# A minibinder against a Limosilactobacillus 2'-5' RNA ligase family protein

The surface covered by the binder lay across the N-terminal helical region of a 2'-5' RNA ligase family protein from Limosilactobacillus and extended over neighbouring strands and loops. It offered a mixture of aliphatic, aromatic, polar and charged side chains. All structures and binding outcomes described here came from computation, and none was measured.

Target sequence: MKLDELYNNINQQGILAIKNHQEQLDKYLLAPETDLRRGLTIINPLPAHIRRNIMFCIQKLTTVEPVQYFYPASDLHITVIDLIAANNKFDLPVTEKEKYIEVLSQIVAQVNLIHWKLKGIIASPGAFLVKGYYSHELLDLRNLIRKELPANNLVLQERYQTISGHVTFARFTKPLQESRQLLDVLAEMKTIDLGQFTTNTLDLVVHDWYNRSPQLISKLPLRY

Starting binder, a helical design of 63 residues: SLEELLEAILGGWDAEEVAIHMLQRSSDPKLLARFFSALKKYRESGSKEDAEEVKKELKNILS

This is the structural model for those sequences.
């Protein structure tokens, strides 16, 4: 499935859910002290100008649905790959951590810089997303990691093989109250240009599902 | 496997994770809408009957 087809299909289901009052609610965000899920992930940090552009979209949508969860700018990110998807039993012994750093540093250094174009906002049944479009280097990187981690006896548990490059910036925690107005605002932002950037360094983090207060394990420079 | 995927969906995945995962597996909007409707109902009730309906709709997506 092509990336644009995935994004269009996500948005079709999100719009349908909103129209039919079938939005999926995130109950973990209502009781955050009970959410102990942690995982090991490579994330692509966002430059300040990109975070500001996304905050513009957040401000407009907050006006329509103020009770929903909107990510703070510091938590915005793109998931490159979940190495160990967030779970309640996460444990990363020091020796395994060091091996992940060593192996991933060697893999990431083989791949050239990643070029990003962020364009358009979509809804899923449970979230708002920025569409990210990426150069082939991200695909090459994901494929190398999927090959080399098992070859080095390191666990790779992604739950699914991601092909998206999206930024999640909102999640539904309560029934939507202004669905019609919300749909109008989403339609206005469907093709909004949120900017371009080039990534030279990725972050290996231990974090929760919402990337709140991530623990930086290592910077992973790409090849320049 | 189907059983591992169903356990994850029923037991812990948030709605965003489920949405992206299901949409990578099917582009049929009617099947997907039925699946998400069943999942929402299960998450409200927690009942075995609603869990079986999620399993049925998941099988339809994966077949």
């Amino acid at each position: 499935m092509k990336l644009d087809e995935l994004y269009n299909n996500i948005n079709q289901q999100g719009i349908l859910a909103i129209k039919n009052h079938q939005e999926q609610l995130d109950k973990y965000l209502l009781a955050p002290e009970t959410d102990l899920r942690r995982g090991l992930t490579i994330i692509n940090p966002l430059p300040a100008h990109i975070r500001r552009n996304i905050m513009f979209c957040i401000q407009k949508l907050t006006t329509v649905e103020p009770v929903q969860y909107f990510y703070p700018a510091s938590d915005l990110h793109i998931t490159v790959i979940d190495l160990i998807a967030a779970n309640n039993k996460f444990d990363l012994p020091v020796t395994e951590k060091e091996k992940y750093i060593e192996v991933l540093s060697q893999i990431v250094a083989q791949v050239n810089l990643i070029h990003w174009k962020l364009k358009g906002i979509i809804a899923s049944p449970g979230a708002f997303l920025v569409k990210g479009y990426y150069s082939h280097e991200l695909l090459d990187l994901r494929n190398l990691i999927r090959k080399e981690l098992p070859a080095n006896n390191l666990v790779l548990q992604e739950r699914y093989q991601t092909i998206s490059g999206h930024v999640t910036f909102a999640r539904f925690t309560k029934p939507l109250q202004e669905s019609r107005q919300l749909l109008d605002v989403l339609a206005e932002m469907k093709t909004i240009d949120l900017g371009q950037f080039t990534t030279n360094t990725l972050d290996l983090v231990v974090h929760d599902w919402y990337n709140r207060s991530p623990q930086l394990i290592s910077k992973l420079p790409l090849r320049y | 496997s189907l059983e591992e995927l169903l356990e994850a969906i029923l037991g812990g995945w948030d709605a965003e994770e489920v949405a992206i995962h299901m949409l990578q597996r099917s582009s049929d909007p009617k099947l997907l809408a039925r699946f998400f409707s069943a999942l929402k109902k299960y998450r409200e009730s927690g009942s075995k009957e609603d869990a079986e309906e999620v399993k049925k709709e998941l099988k339809n997506i994966l077949s």

Each variant was made from the template, meaning the best design up to that point.

## The binder's loop and its second and third helices

The first variant, with serine in place of Asp14 and phenylalanine in place of Leu39, ranked worse than the starting template. It removed a negative charge from the loop before the binder's second helix and added an aromatic ring to the third. Neither design could be placed reliably on the target, so no contacts explained the result.

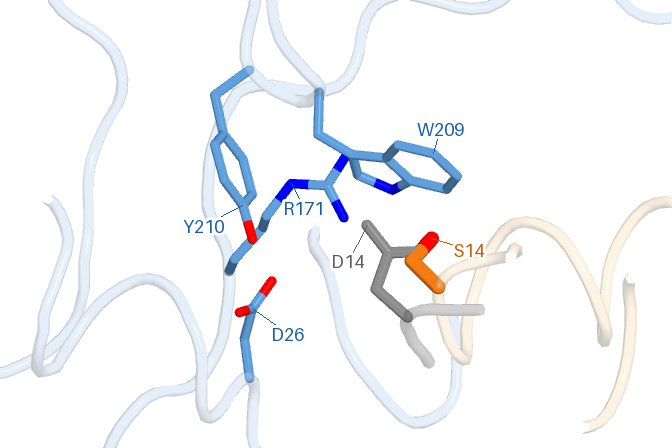
Serine in place of binder Asp14, with target Asp26, Arg171, Trp209 and Tyr210; the old side chain is gray, the new one orange and the target's residues blue. Dashes in these pictures mark polar contacts in a single prediction; the description keeps to bonds found in a majority of the models.

Asparagine in place of Arg43 left the ranking about level. A long, positive side chain on the third helix became a short, neutral amide, but the binding mode stayed uncertain and the template was kept.

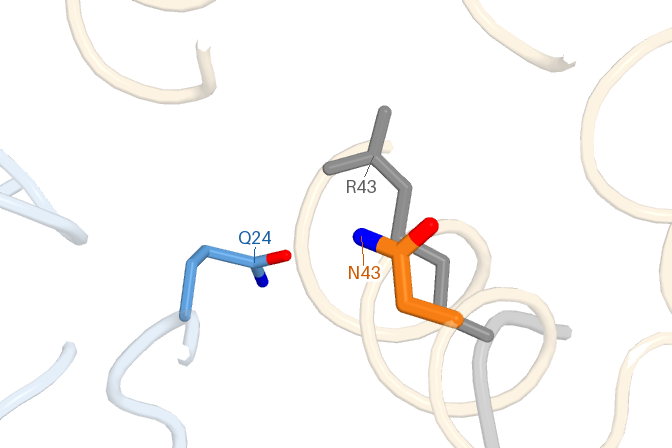
Asparagine in place of binder Arg43, with target Gln24.

With histidine in place of Ser37, predicted affinity hardly moved. Exchanging a small hydroxyl for an imidazole ring on the same helix produced no dependable docking arrangement, and the substitution was dropped.

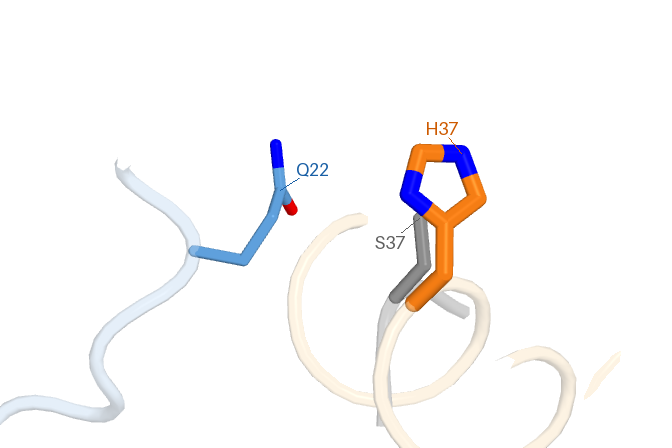
Histidine in place of binder Ser37, with target Gln22.

A variant carrying histidine in place of Phe36 and glutamine in place of Arg43 underperformed in silico. The third helix lost both a hydrophobic ring and a positive charge. With the complex still poorly defined, the cost could not be assigned to either.

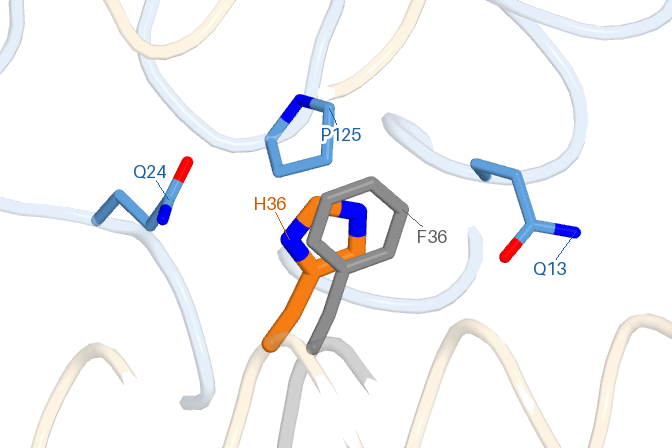
Histidine in place of binder Phe36, with target Gln13, Gln24 and Pro125.

Phenylalanine in place of Leu23, together with arginine in place of Pro29, was expected to reduce affinity. The pair added bulk to the second helix and replaced a rigid residue of the third with a flexible, charged one. Again there were no trustworthy contacts to interpret, and the starting design remained the template.

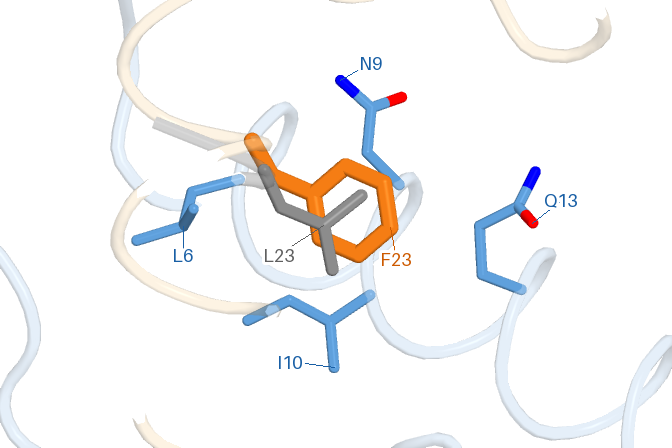
Phenylalanine in place of binder Leu23, with target Leu6, Asn9, Ile10 and Gln13.

With aspartate in place of Glu17 and valine in place of Leu23, predicted affinity rose sharply. Both substitutions shortened side chains on the second helix, and the binder now took up a well-defined position. Its Asp17 formed a salt bridge with target Arg159 and hydrogen bonds to target Tyr160 and Trp209, also resting against that tryptophan. Binder Val23 nestled against Leu6, Asn9 and Ile10 of the target's N-terminal helix.

The shorter side chains may have let the helix sit closer while still offering a carboxylate to the polar site and a hydrocarbon to the largely aliphatic one. Their separate contributions were unknown, and both were carried into the new template.

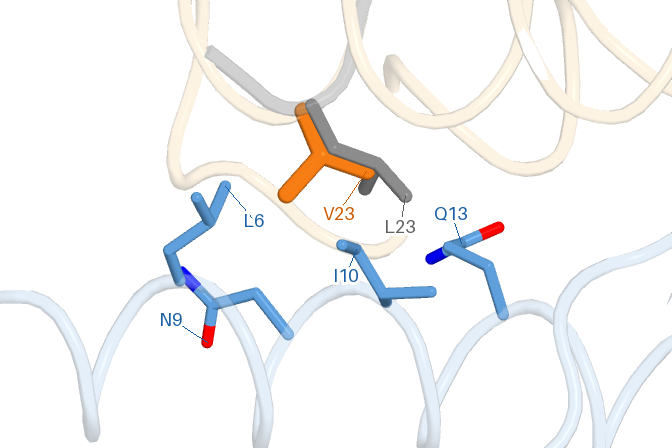
Valine in place of binder Leu23, with target Leu6, Asn9, Ile10 and Gln13.

## Around target Pro125 and the Arg159 loop

Histidine in place of Phe36, this time alone, ranked worse than the new template. The phenylalanine had lain against target Gln13 and Pro125, with a backbone hydrogen bond to target Gln24. Histidine kept that bond and the proline contact but lost Gln13. Elsewhere, binder Asp17 lost its hydrogen bond to target Trp209, although some new packing appeared. The larger, nonpolar ring probably covered this patch better, and Phe36 was retained.

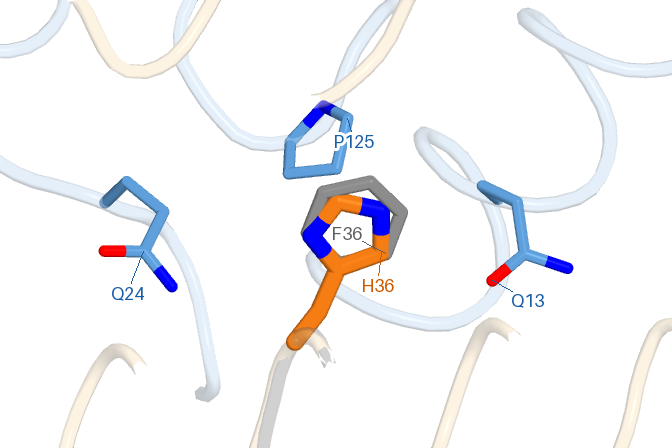
Histidine in place of binder Phe36, beside target Gln13, Gln24 and Pro125.

Proline in place of Asp17, combined with glutamate in place of Leu39, underperformed in silico. The proline still touched target Arg159, Tyr160 and Trp209, but without the aspartate's salt bridge and hydrogen bonds. Binder Glu39 hydrogen-bonded to target Gln24, where leucine had made a packing contact, and binder Asp14 switched its salt bridge from target Arg171 to Arg37. The lost polar interactions and proline's tendency to disturb helices were plausible causes, though the glutamate could also have contributed. Neither substitution was kept.

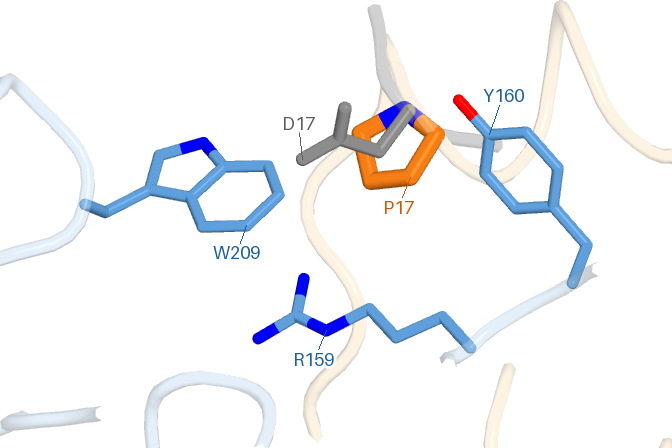
Proline in place of binder Asp17, with target Arg159, Tyr160 and Trp209.

Aspartate in place of Trp13, combined with asparagine in place of Arg43, outperformed the template in silico. In the binder's loop, the tryptophan had leaned on target Arg159, Tyr160 and Trp209. Aspartate gave up Trp209 but stayed against the others, adding a salt bridge to Arg159 and a hydrogen bond to Tyr160. Leu5 and Ala8 of the binder's first helix also reached this target loop. Meanwhile, binder Glu16 exchanged its bonds to target His166 and Arg171 for a hydrogen bond to target Ser124.

At binder position 43, arginine had only grazed target Gln24 and Lys27, and asparagine just brushed Gln24. Charge pairing with Arg159 therefore seemed the likelier source of the gain, but the substitutions were not separated on this template. Both were carried forward.

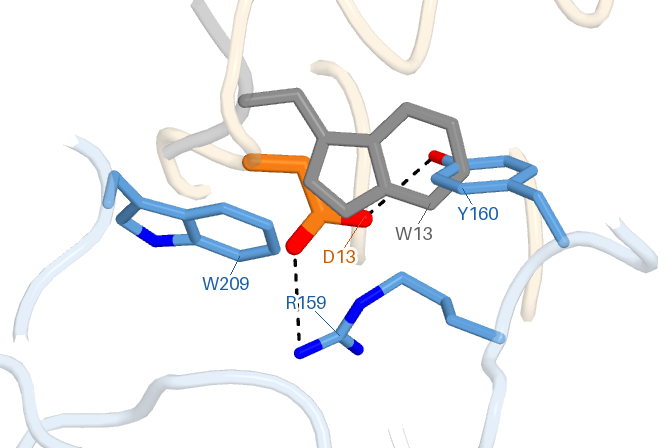
Aspartate in place of binder Trp13, with target Arg159, Tyr160 and Trp209.

## The third helix and the rim of the interface

Glycine in place of Ser1 and alanine in place of Lys40 together made little difference to the ranking. The binder's first residue had no lasting contact in either form. Its Lys40 had rested on target Gln22 and hydrogen-bonded to the backbone of target Glu23, whereas alanine kept only the Gln22 contact. Other interactions came and went, including a regained hydrogen bond from binder Asp17 to target Tyr160. The lysine's bond thus appeared dispensable or compensated, and the template stood.

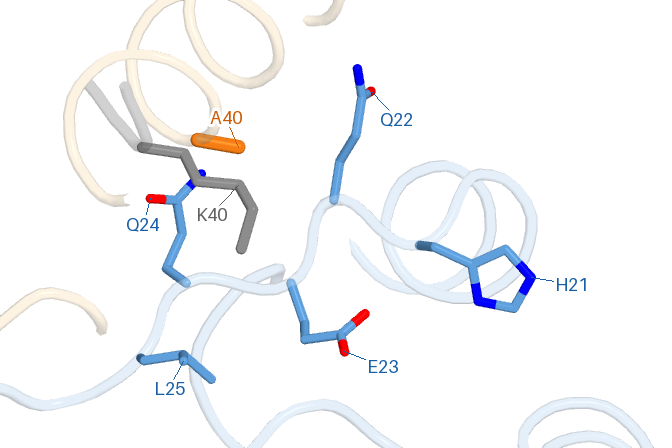
Alanine in place of binder Lys40, with the target stretch from His21 to Leu25.

Isoleucine in place of Leu31 performed on a par with the template in silico. Neither isomer made persistent contact with the target from this third-helix position, consistent with the neutral result. Leucine stayed.

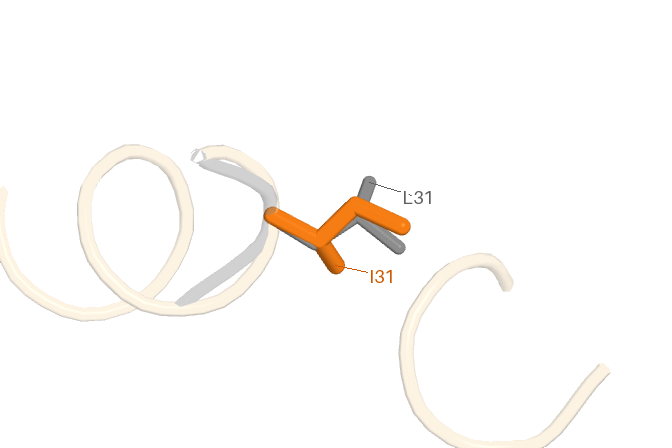
Isoleucine in place of binder Leu31, with no target residue near enough to be drawn.

With arginine in place of Glu44, predicted affinity fell steeply. Neither side chain engaged the target steadily. Binder Ala8 lost its contact with target Arg159, binder Gly12 lost a backbone hydrogen bond to target Arg37, and binder Ala19 met target Pro125. The same shifts had accompanied the neutral Ala40 variant, so the contacts did not explain the fall. Reversing the charge might have upset the binder's own electrostatics or its longer-range attraction to the target. Glu44 was retained.

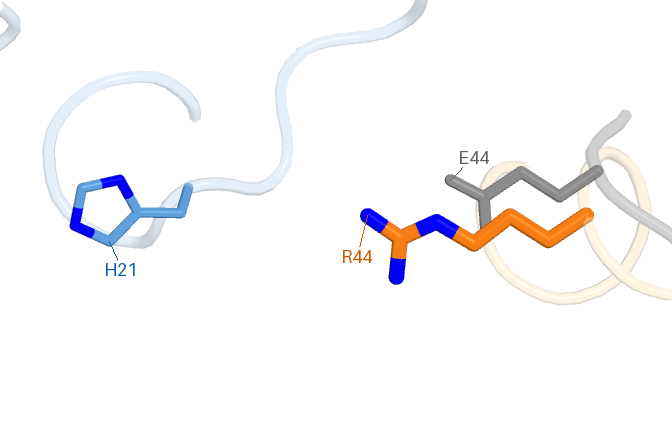
Arginine in place of binder Glu44, with target His21.

## Target Gln13 and the strand surface

Glutamine in place of Ala33 ranked about the same as the template. Both residues made a backbone hydrogen bond from the binder's third helix to target Gln13. The longer side chain added no contact and was not adopted.

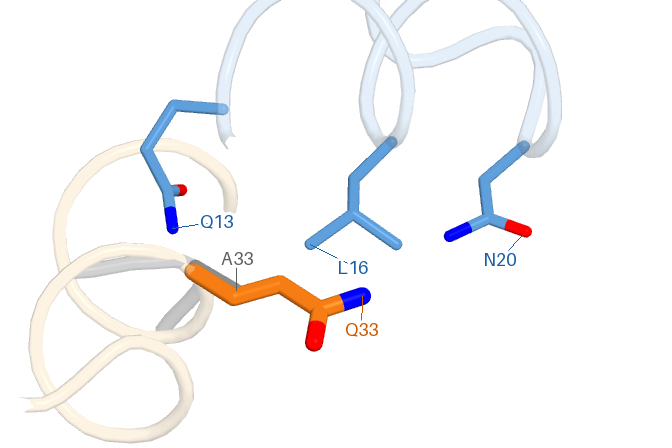
Glutamine in place of binder Ala33, with target Gln13, Leu16 and Asn20.

Valine in place of Glu16 was expected to enhance affinity. From the second helix, the glutamate had hydrogen-bonded to target Ser124 while lying against target Ala127 and Leu129. Valine gave up that bond and settled against Leu129 and His166 on the target's strands. Farther along the helix, binder Ile20 gained contacts with target Leu6 and Ser164, and binder Gln24 hydrogen-bonded to the backbone of target Ile163. Binder Ala8, Gly12 and Val18 each lost an interaction.

Burying a carboxylate beside nonpolar groups carries a desolvation cost, so a compact hydrophobic side chain probably suited this surface better. This variant became the template.

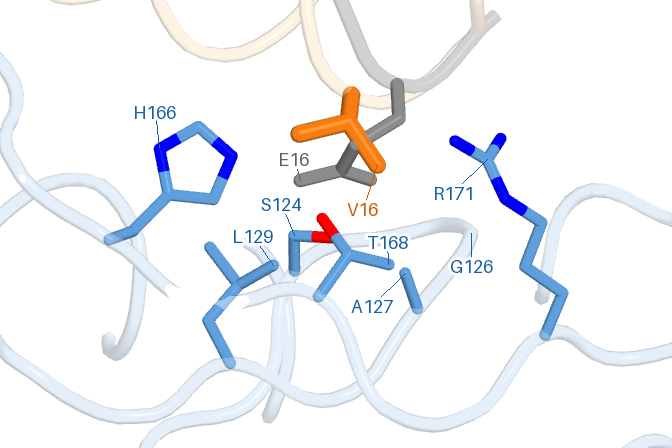
Valine in place of binder Glu16, with target residues including Ser124, Ala127, Leu129 and His166.

Tyrosine in place of Ala33 left predicted affinity essentially unchanged. It preserved the backbone hydrogen bond to target Gln13, reached target Leu16 and Asn20, and hydrogen-bonded to the latter. Binder Gln24 gained a hydrogen bond to target Thr162, while binder Ser37 lost its bond to target Gln22. The extra contacts apparently brought no net benefit, and alanine was kept.

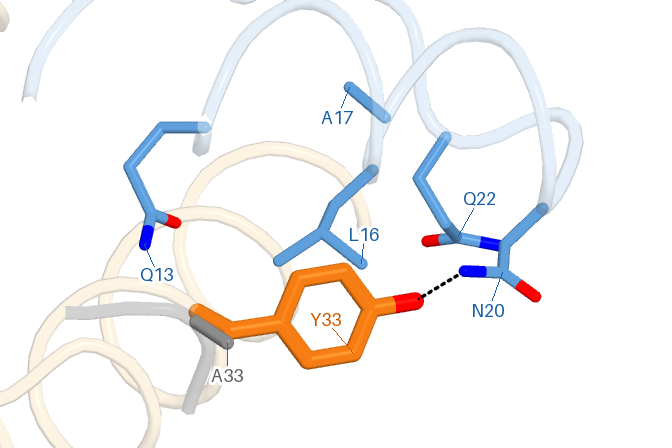
Tyrosine in place of binder Ala33, with target residues including Gln13, Leu16, Asn20 and Gln22.

## The whole interface

The best design overall was the Val16 template: SLEELLEAILGGDDAVDVAIHMVQRSSDPKLLARFFSALKKYNESGSKEDAEEVKKELKNILS

It differed from the start by Asp13, Val16, Asp17, Val23 and Asn43, ranked far better, and had a confidently predicted interface.

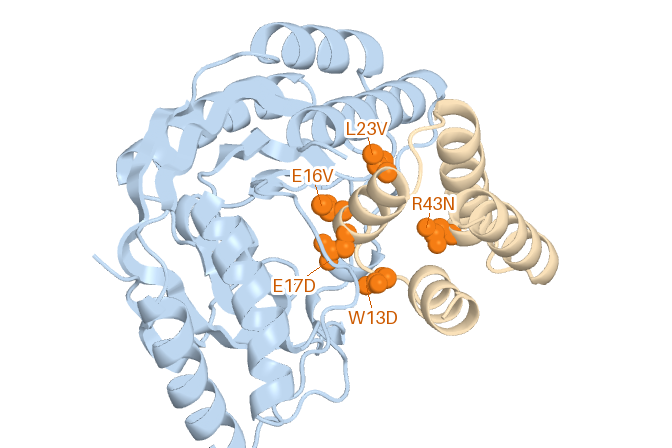
The whole final complex, with the target in pale blue, the binder in pale orange and the side chains that differ from the start as orange spheres.

The predictions favored compact hydrophobic side chains along the binder's second helix: Val16 against target Leu129 and His166, Ile20 against target Leu6, Ser164 and His166, and Val23 against the target's N-terminal helix. Of these, only Val16 was tested alone.

In the preceding loop, the favored design carried short acidic residues, with Asp13 paired to target Arg159 and Asp14 to target Arg171. Binder Asp17 arrived with the large improvement, but its final role was less clear: it touched target Tyr160, no longer bridged to Arg159, and lay near the like charge of target Asp82. Binder Leu5 and His21 also met Tyr160.

On the third helix, the predictions favored a nonpolar aromatic ring at position 36, against target Gln13 and Pro125. Binder Ser37, Lys40 and Asn43 supplied hydrogen bonds nearby, while larger side chains at position 33 offered no computed advantage. The clearest substitutions to avoid were histidine at position 36 and arginine at position 44, even though the latter had no stable contact with the target. Serine at 14, proline at 17 and phenylalanine at 23 were disfavored less certainly, since each was tested only alongside another substitution.